A tyrosine just short of the C-terminus marks one edge of the binding site on the omega subunit of Staphylococcus epidermidis DNA-directed RNA polymerase. The binder is a nanobody, numbered sequentially along its chain. All structures and outcomes here are computed rather than measured, and real binding may differ.

Target: MLNPPLNQLTAKVNSKYLIATTAAKRARELDERRETALLDQYHSSKPVGKALEEIADGKIEPVVPKEYLG

Starting design: QVKLEESGGGSVQAGGSLRLSCAASGHTFSLIGMGWFRQVPGKEREGVARIDTDYGITWYADSVRDRFTISQDNAKNTVYLQMNSLKLEDTAIYYCTLLTAVLTRKYKLEVVWGQGTQVTVSS

Predicted complex (target, then binder):
């Protein structure tokens, strides 16, 4: 029963799902390695919020390489 | 830089099994996921299976669903492809892939490709 949900995501929502998981990973990286910050100042105090600010400022390119979208 | 080392390819009779392995080495803080593509000479590469590194979420092409299983080790820098019930149509060069982020002025997603390993299925 649970097999279909992930595979259904691959066809039409894969890039949005991947963008969301990328933000979570970026939040962890930023929390662990503050020197990698892409903005001078952040309004959010939480790592995920900071990653979302980087996305909004255009510092994160959420485009999956064409080859990987198979 | 990140490098991929593939192993486990070879020849097998139809109905048989093979297990491919791929180890990523180098700096992997930005590792998003790993996967496998395959290519029959003269045709376009096609995705076979992918796994998200942190959450273990998997994807499979319809042609291999229920026959192939992708998994990763506890360190999450080695991925395996268990290929069961192999068919003649599975004959191809199999490429390990790694989706990673590159940080310069922007945070970009890039794919790292292995050298490929031949899988040959015969009757």
């Amino acid at each position: 029963m649970l097999n279909p949900p992930l595979n259904q995501l691959t066809a039409k929502v894969n890039s949005k799902y991947l963008i969301a998981t990328t933000a979570a990973k970026r939040a962890r990286e930023l929390d662990e390695r503050r020197e990698t910050a892409l903005l001078d100042q952040y309004h959010s105090s939480k790592p995920v919020g900071k990653a979302l600010e980087e996305i909004a400022d255009g510092k994160i390119e959420p485009v999956v390489p064409k080859e990987y979208l198979g | 830089q990140v490098k991929l080392e593939e192993s486990g390819g070879g020849s097998v009779q139809a109905g048989g099994s093979l297990r491919l392995s791929c180890a990523a080495s180098g700096h992997t803080f930005s590792l998003i996921g790993m996967g496998w593509f395959r290519q029959v000479p003269g045709k376009e590469r096609e995705g076979v299976a992918r796994i998200d590194t942190d959450y273990g979420i998997t994807w499979y092409a319809d042609s291999v669903r229920d026959r192939f299983t992708i998994s990763q080790d506890n360190a999450k820098n080695t991925v395996y492809l268990q290929m069961n019930s192999l068919k003649l149509e599975d004959t191809a060069i199999y490429y390990c892939t790694l989706l990673t982020a590159v940080l310069t002025r922007k945070y970009k997603l890039e794919v790292v490709w292995g050298q490929g390993t031949q899988v040959t299925v015969s009757s």

Each mutant is built on and compared with the working design, the best so far.

## Mutant 1

Is Y55K+T104G better, worse or the same as the working design for binding?

Prediction: Worse. The binder's Tyr55 in CDR2 only grazes target Ala24 and Arg28, and its Thr104 in CDR3 grazes target Leu38. The mutant has no reliable pose. A lysine near Arg28 might be repelled, or glycine might loosen CDR3, but neither cause is isolated.

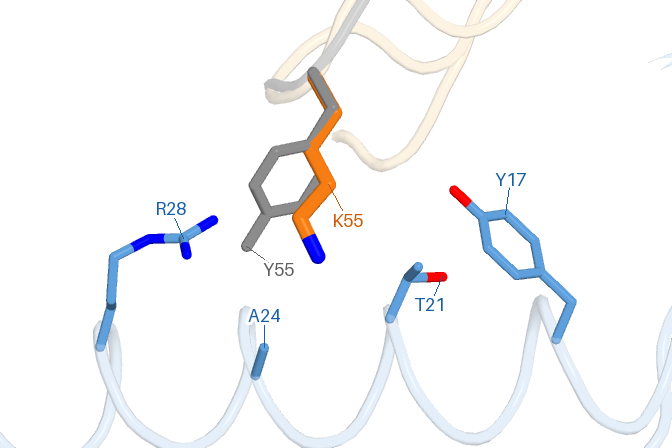
Y55K laid onto the earlier design's pose, with the old side chain gray, the new one orange, and target Tyr17, Thr21, Ala24 and Arg28 blue. Here and below, any dashes link polar atoms that lie close in one sampled model; the text counts only contacts that most of the models share.

## Mutant 2

Does F29Y+I32F leave affinity intact?

Prediction: Affinity actually rises sharply. In CDR1, Phe29 only brushes target Glu29 and Arg33, whereas Tyr29 rests against both. Ile32 lies on target Lys25, and the larger Phe32 also reaches Thr21 and Thr22. Fuller coverage of this helix plausibly outweighs the lost salt bridge from binder Asp54 to target Arg28, though the credit cannot be divided. This becomes the working design.

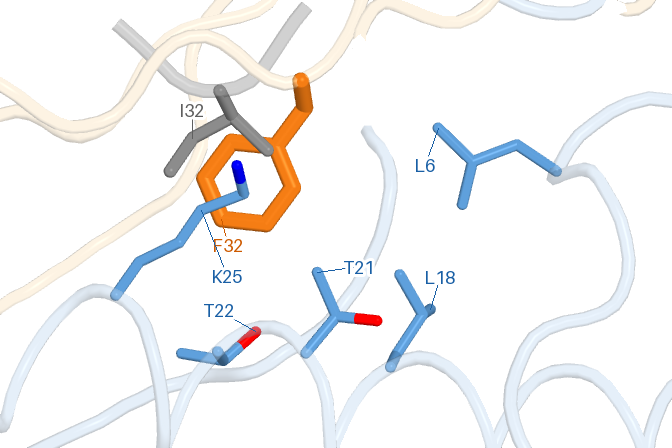
I32F with target Leu6, Leu18, Thr21, Thr22 and Lys25.

## Mutant 3

Does G33N+E110I outperform the working design?

Prediction: No, it underperforms. In CDR1, Asn33 hydrogen-bonds to target Tyr68, which glycine hardly touches. CDR3 position 110 skims target Pro65 either way. Binder Trp113 gains contact with target Glu67, but binder Phe32 and Leu99 lose target Thr21 and Val64, respectively. The new bond may come at the expense of the surrounding fit.

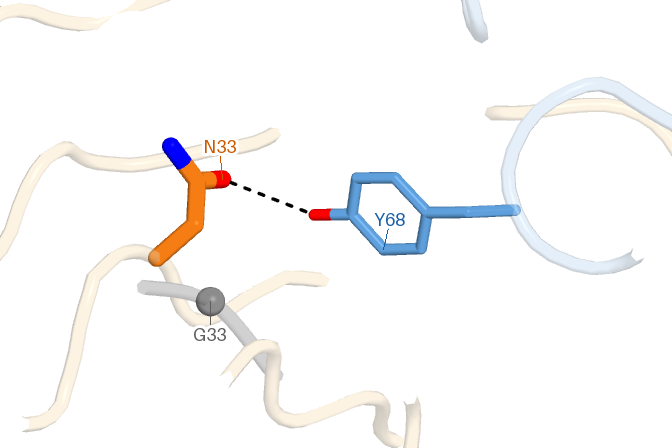
G33N with target Tyr68.

## Mutant 4

How does S30M look for binding?

Prediction: Poor, with binding deteriorating greatly. Ser30 in CDR1 sits against target Lys25 and hydrogen-bonds to target Glu29. With methionine, no dependable pose emerges, probably because the side chain is longer and has no hydroxyl to offer the carboxylate.

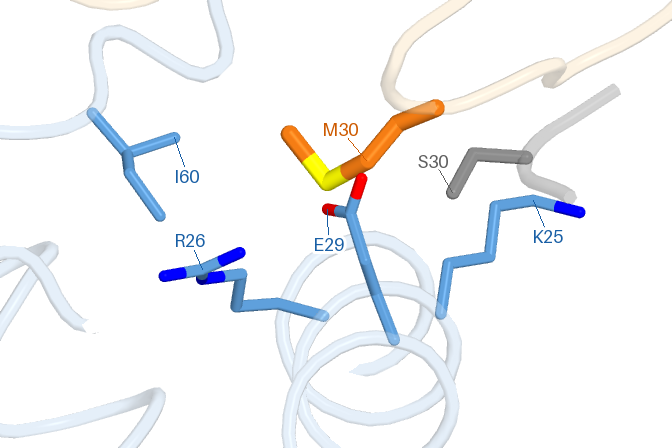
S30M with target Lys25, Arg26, Glu29 and Ile60.

## Mutant 5

Does L103R+Y107D weaken the interaction?

Prediction: Yes, severely. In CDR3, Leu103 covers target Thr36 and Leu38. Tyr107 lies against target Thr22, Arg26 and Ile60, hydrogen-bonds to Glu29, and pairs backbones with Lys59 and Glu61. The mutant's placement is uncertain. Both mutations put charge where uncharged side chains nestle, so either could be responsible.

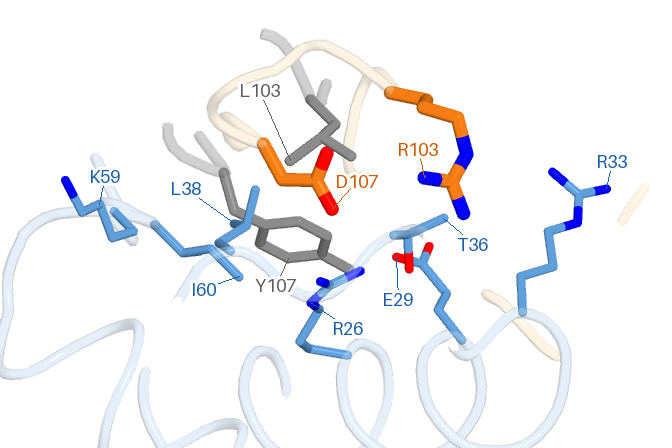
L103R+Y107D with target Arg26, Glu29, Arg33, Thr36, Leu38, Lys59 and Ile60.

## Mutant 6

Is I57G+K108R better, worse or the same for binding?

Prediction: About the same. CDR2 position 57 scarcely meets target Asn7, as isoleucine or glycine. In CDR3, Arg108 keeps the lysine's contact with target Glu61 and adds a salt bridge. Both positions seem tolerant, although opposing effects could cancel. The working design stays.

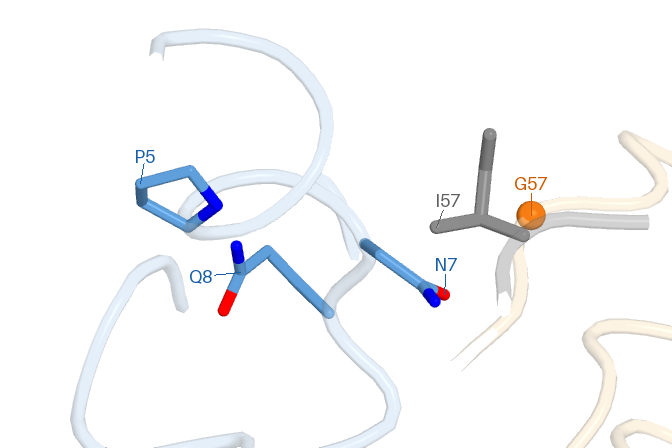
I57G with target Pro5, Asn7 and Gln8.

## Mutant 7

Does Y107M leave affinity intact?

Prediction: No, affinity drops steeply, and no convincing pose remains. Methionine is hydrophobic, but it lacks the flat ring that CDR3 sets among target Thr22, Arg26 and Ile60, and it cannot replace the hydrogen bond to target Glu29.

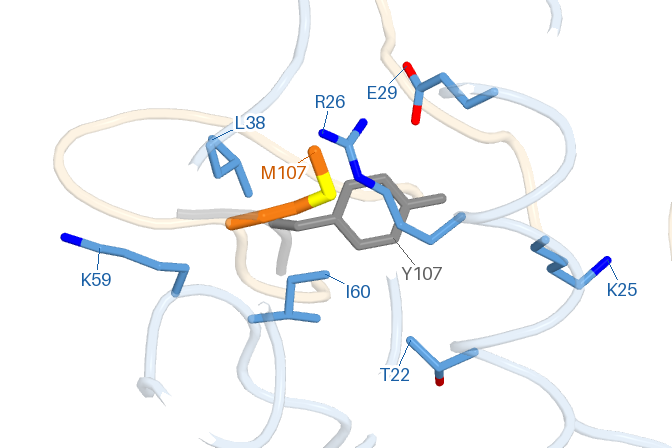
Y107M with target Thr22, Lys25, Arg26, Glu29, Leu38, Lys59 and Ile60.

## Mutant 8

Does G33A outperform the working design?

Prediction: No, it binds less well. Alanine presses on target Tyr68, which glycine only skirts, and the backbone of binder Gly35 gains a hydrogen bond to that tyrosine. However, framework Phe37 loses target Gly70. Together with the asparagine mutant, this suggests that a side chain here disturbs how the target's C-terminal end sits.

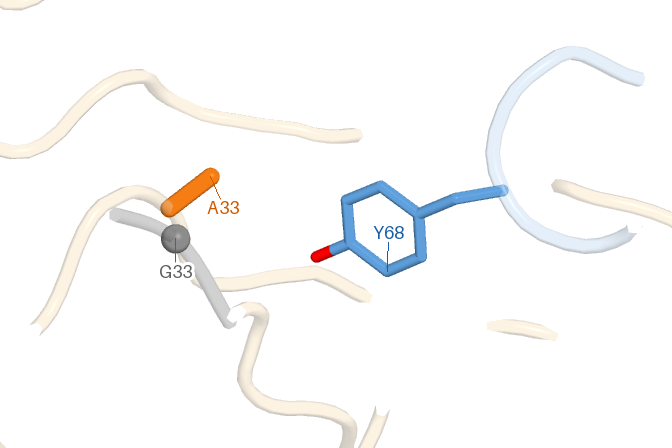
G33A with target Tyr68.

## Mutant 9

How does Y107I look for binding?

Prediction: Poor, with a large loss. The model cannot place this mutant confidently. Short, branched isoleucine probably cannot fill the tyrosine's space between target Thr22, Arg26 and Ile60, and it offers target Glu29 no side-chain hydrogen bond.

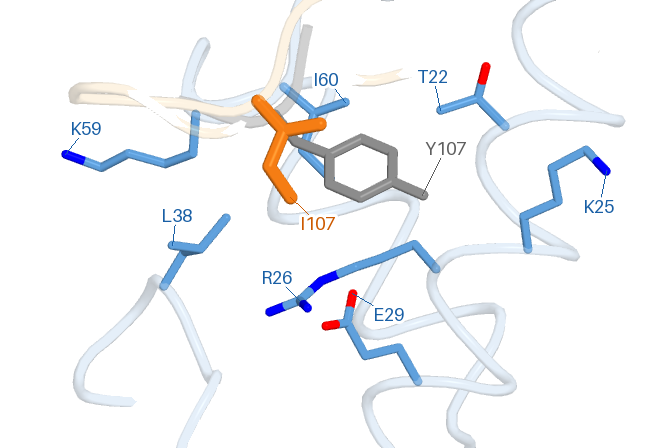
Y107I with target Thr22, Lys25, Arg26, Glu29, Leu38, Lys59 and Ile60.

## Mutant 10

Does L103W weaken the interaction?

Prediction: Yes, greatly. Leucine covers target Thr36 and Leu38, while tryptophan keeps Thr36 but trades Leu38 for Arg26. Binder Ser30, Leu99 and Lys106 also lose their packing against target Lys25, Val64 and Lys59, respectively. Such scattered losses suggest that the bulky ring shifts the whole binder.

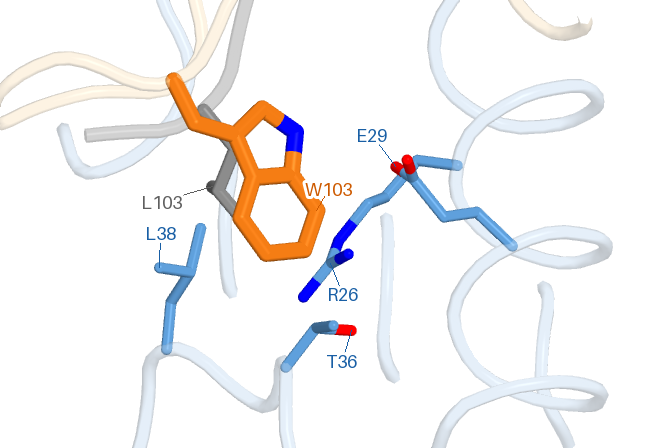
L103W with target Arg26, Glu29, Thr36 and Leu38.

## Mutant 11

Is S30Q+R50L better, worse or the same for binding?

Prediction: Far worse, with no trustworthy pose. Glutamine can donate hydrogen bonds but may be too long for serine's place beside target Lys25 and Glu29. In CDR2, Arg50 lies along target Tyr68 and Leu69 and hydrogen-bonds to the Leu69 backbone, which a leucine side chain cannot do. Either change could account for the loss.

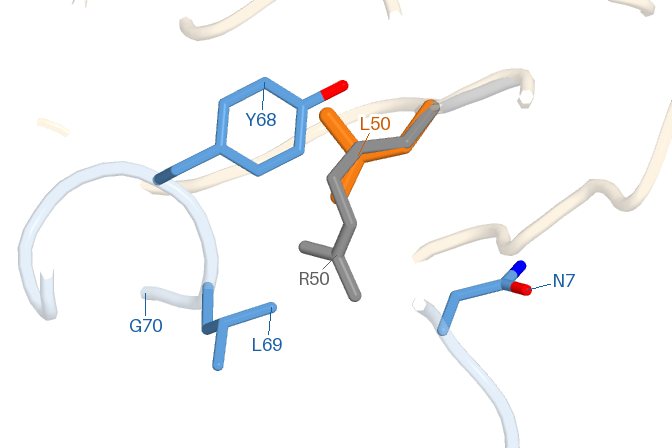
R50L laid onto the earlier design's pose, with target Asn7, Tyr68, Leu69 and Gly70.

## Mutant 12

Does D54G+Y107I leave affinity intact?

Prediction: No, it falls sharply, and the pose is unreliable. Glycine removes the CDR2 salt bridge from Asp54 to target Lys25, while isoleucine removes the CDR3 ring and its bond to target Glu29. Y107I alone already causes a large predicted loss, so this says little about Asp54.

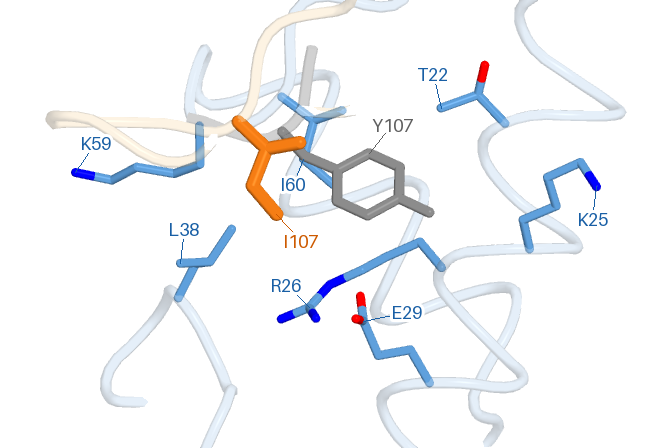
Y107I with target Thr22, Lys25, Arg26, Glu29, Leu38, Lys59 and Ile60.

## Mutant 13

Does L31I outperform the working design?

Prediction: Yes, it outperforms. Both residues hydrogen-bond to target Lys25 through their backbone, so the contacts do not explain the gain. Isoleucine, branched close to the backbone, may steady CDR1 between Ser30 and Phe32. The mutation joins the working design.

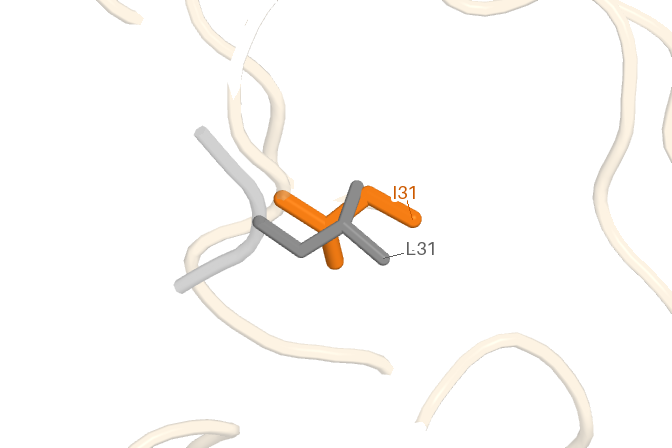
L31I, with no target residue close enough to be drawn.

## Mutant 14

How does S30F+R50K look for binding?

Prediction: Poor, with binding much reduced. Phe30 touches target Lys25 and Glu29 but loses serine's hydrogen bonds to Glu29. Lys50 keeps target Tyr68, trades Leu69 for Thr10, and bonds to the backbone of Tyr68 instead of Leu69. Binder Trp59 gains target Asn7, but binder Met34, Phe37 and Leu99 lose contacts along the target's C-terminal end. Both mutations may contribute.

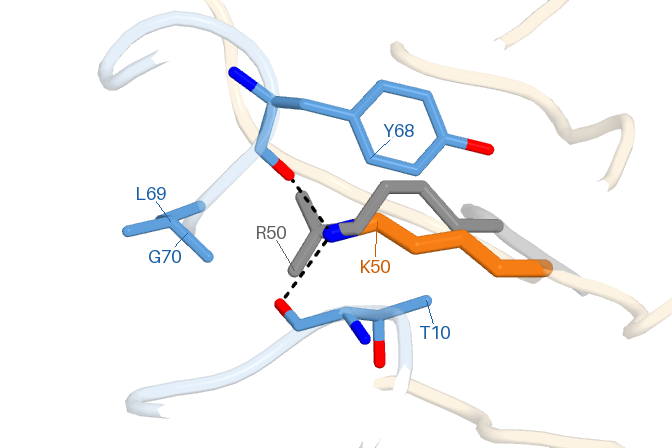
R50K with target Thr10, Tyr68, Leu69 and Gly70.

## Mutant 15

Does F32R+I57A weaken the interaction?

Prediction: Yes, by a wide margin. Phe32 covers target Leu18, Thr22 and Lys25. Arg32 hydrogen-bonds to target Thr21 and Thr22, but leaves Leu18 and brings positive charge close to Lys25. Binder Ser30 and Ile31 lose hydrogen bonds to the same helix, although binder Arg50 gains one to the target's Tyr68 backbone. Ile57 has no steady contact and Ala57 only brushes target Leu9, making arginine the likelier cause, though it is not tested alone.

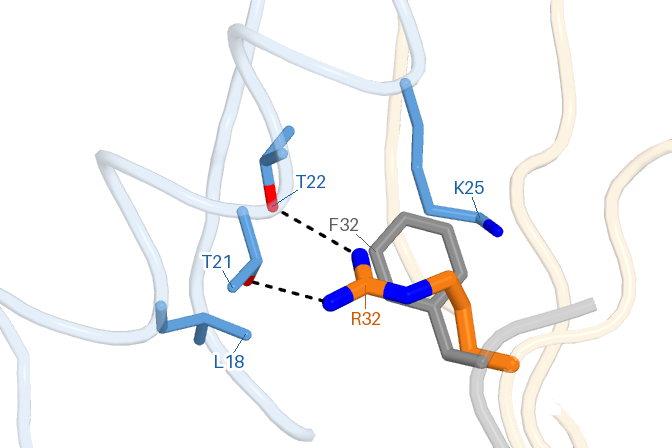
F32R with target Leu18, Thr21, Thr22 and Lys25.

## Mutant 16

Is Y107L better, worse or the same for binding?

Prediction: Far worse, without a credible pose. Like methionine and isoleucine, leucine supplies neither a ring to lie against target Thr22, Arg26 and Ile60 nor a hydroxyl for target Glu29. Hydrophobicity alone seems insufficient, but these mutants do not separate the ring's contribution from the hydroxyl's.

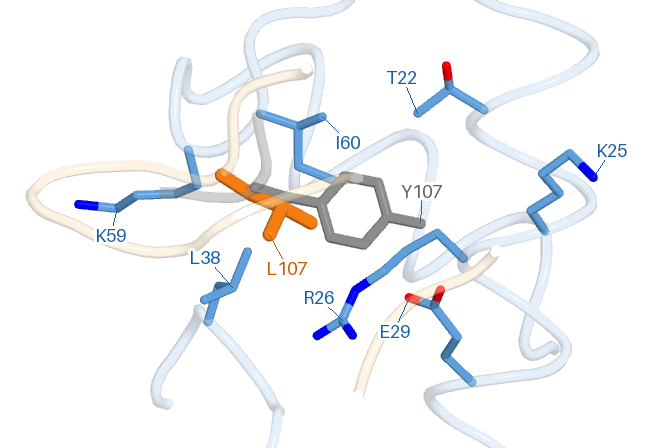
Y107L with target Thr22, Lys25, Arg26, Glu29, Leu38, Lys59 and Ile60.

## What the target wants

The best design carries F29Y+L31I+I32F, all in CDR1. It has a confidently modelled interface and is predicted to bind far better than the start.

Final design: QVKLEESGGGSVQAGGSLRLSCAASGHTYSIFGMGWFRQVPGKEREGVARIDTDYGITWYADSVRDRFTISQDNAKNTVYLQMNSLKLEDTAIYYCTLLTAVLTRKYKLEVVWGQGTQVTVSS

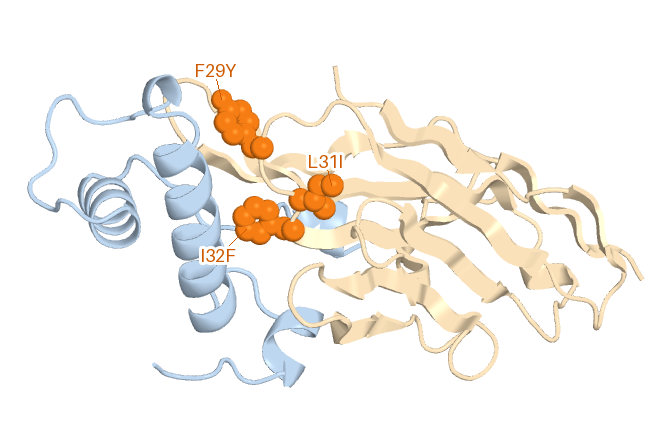
The final complex, with the target pale blue, the binder pale orange and side chains that differ from the start as orange spheres.

The predictions favor aromatic rings and well-placed hydroxyls along the target helix running through Leu18, Thr22, Lys25, Arg26 and Glu29. Binder Tyr107 and the small Ser30 both hydrogen-bond to target Glu29, and every mutant replacing either fares far worse. Binder Tyr29 and Phe32, favored as a pair, extend the coverage, with isoleucine preferred to leucine at 31.

Beside target Thr36 and Leu38, the predictions favor a modest hydrophobic residue such as binder Leu103. Around target Tyr68, they favor keeping binder Gly33 and, less certainly, Arg50. Binder Phe37, Leu99 and Val111 also cradle that tyrosine, and binder Lys106 forms a salt bridge with target Glu61, but these are untested. Positions 57 and 108 appear more forgiving.

The changes to avoid are aliphatic substitutes at binder position 107, added bulk at 30, 33 or 103, and probably positive charge at 32, next to target Lys25. A new contact is not by itself expected to strengthen binding, especially when the neighbors lose theirs.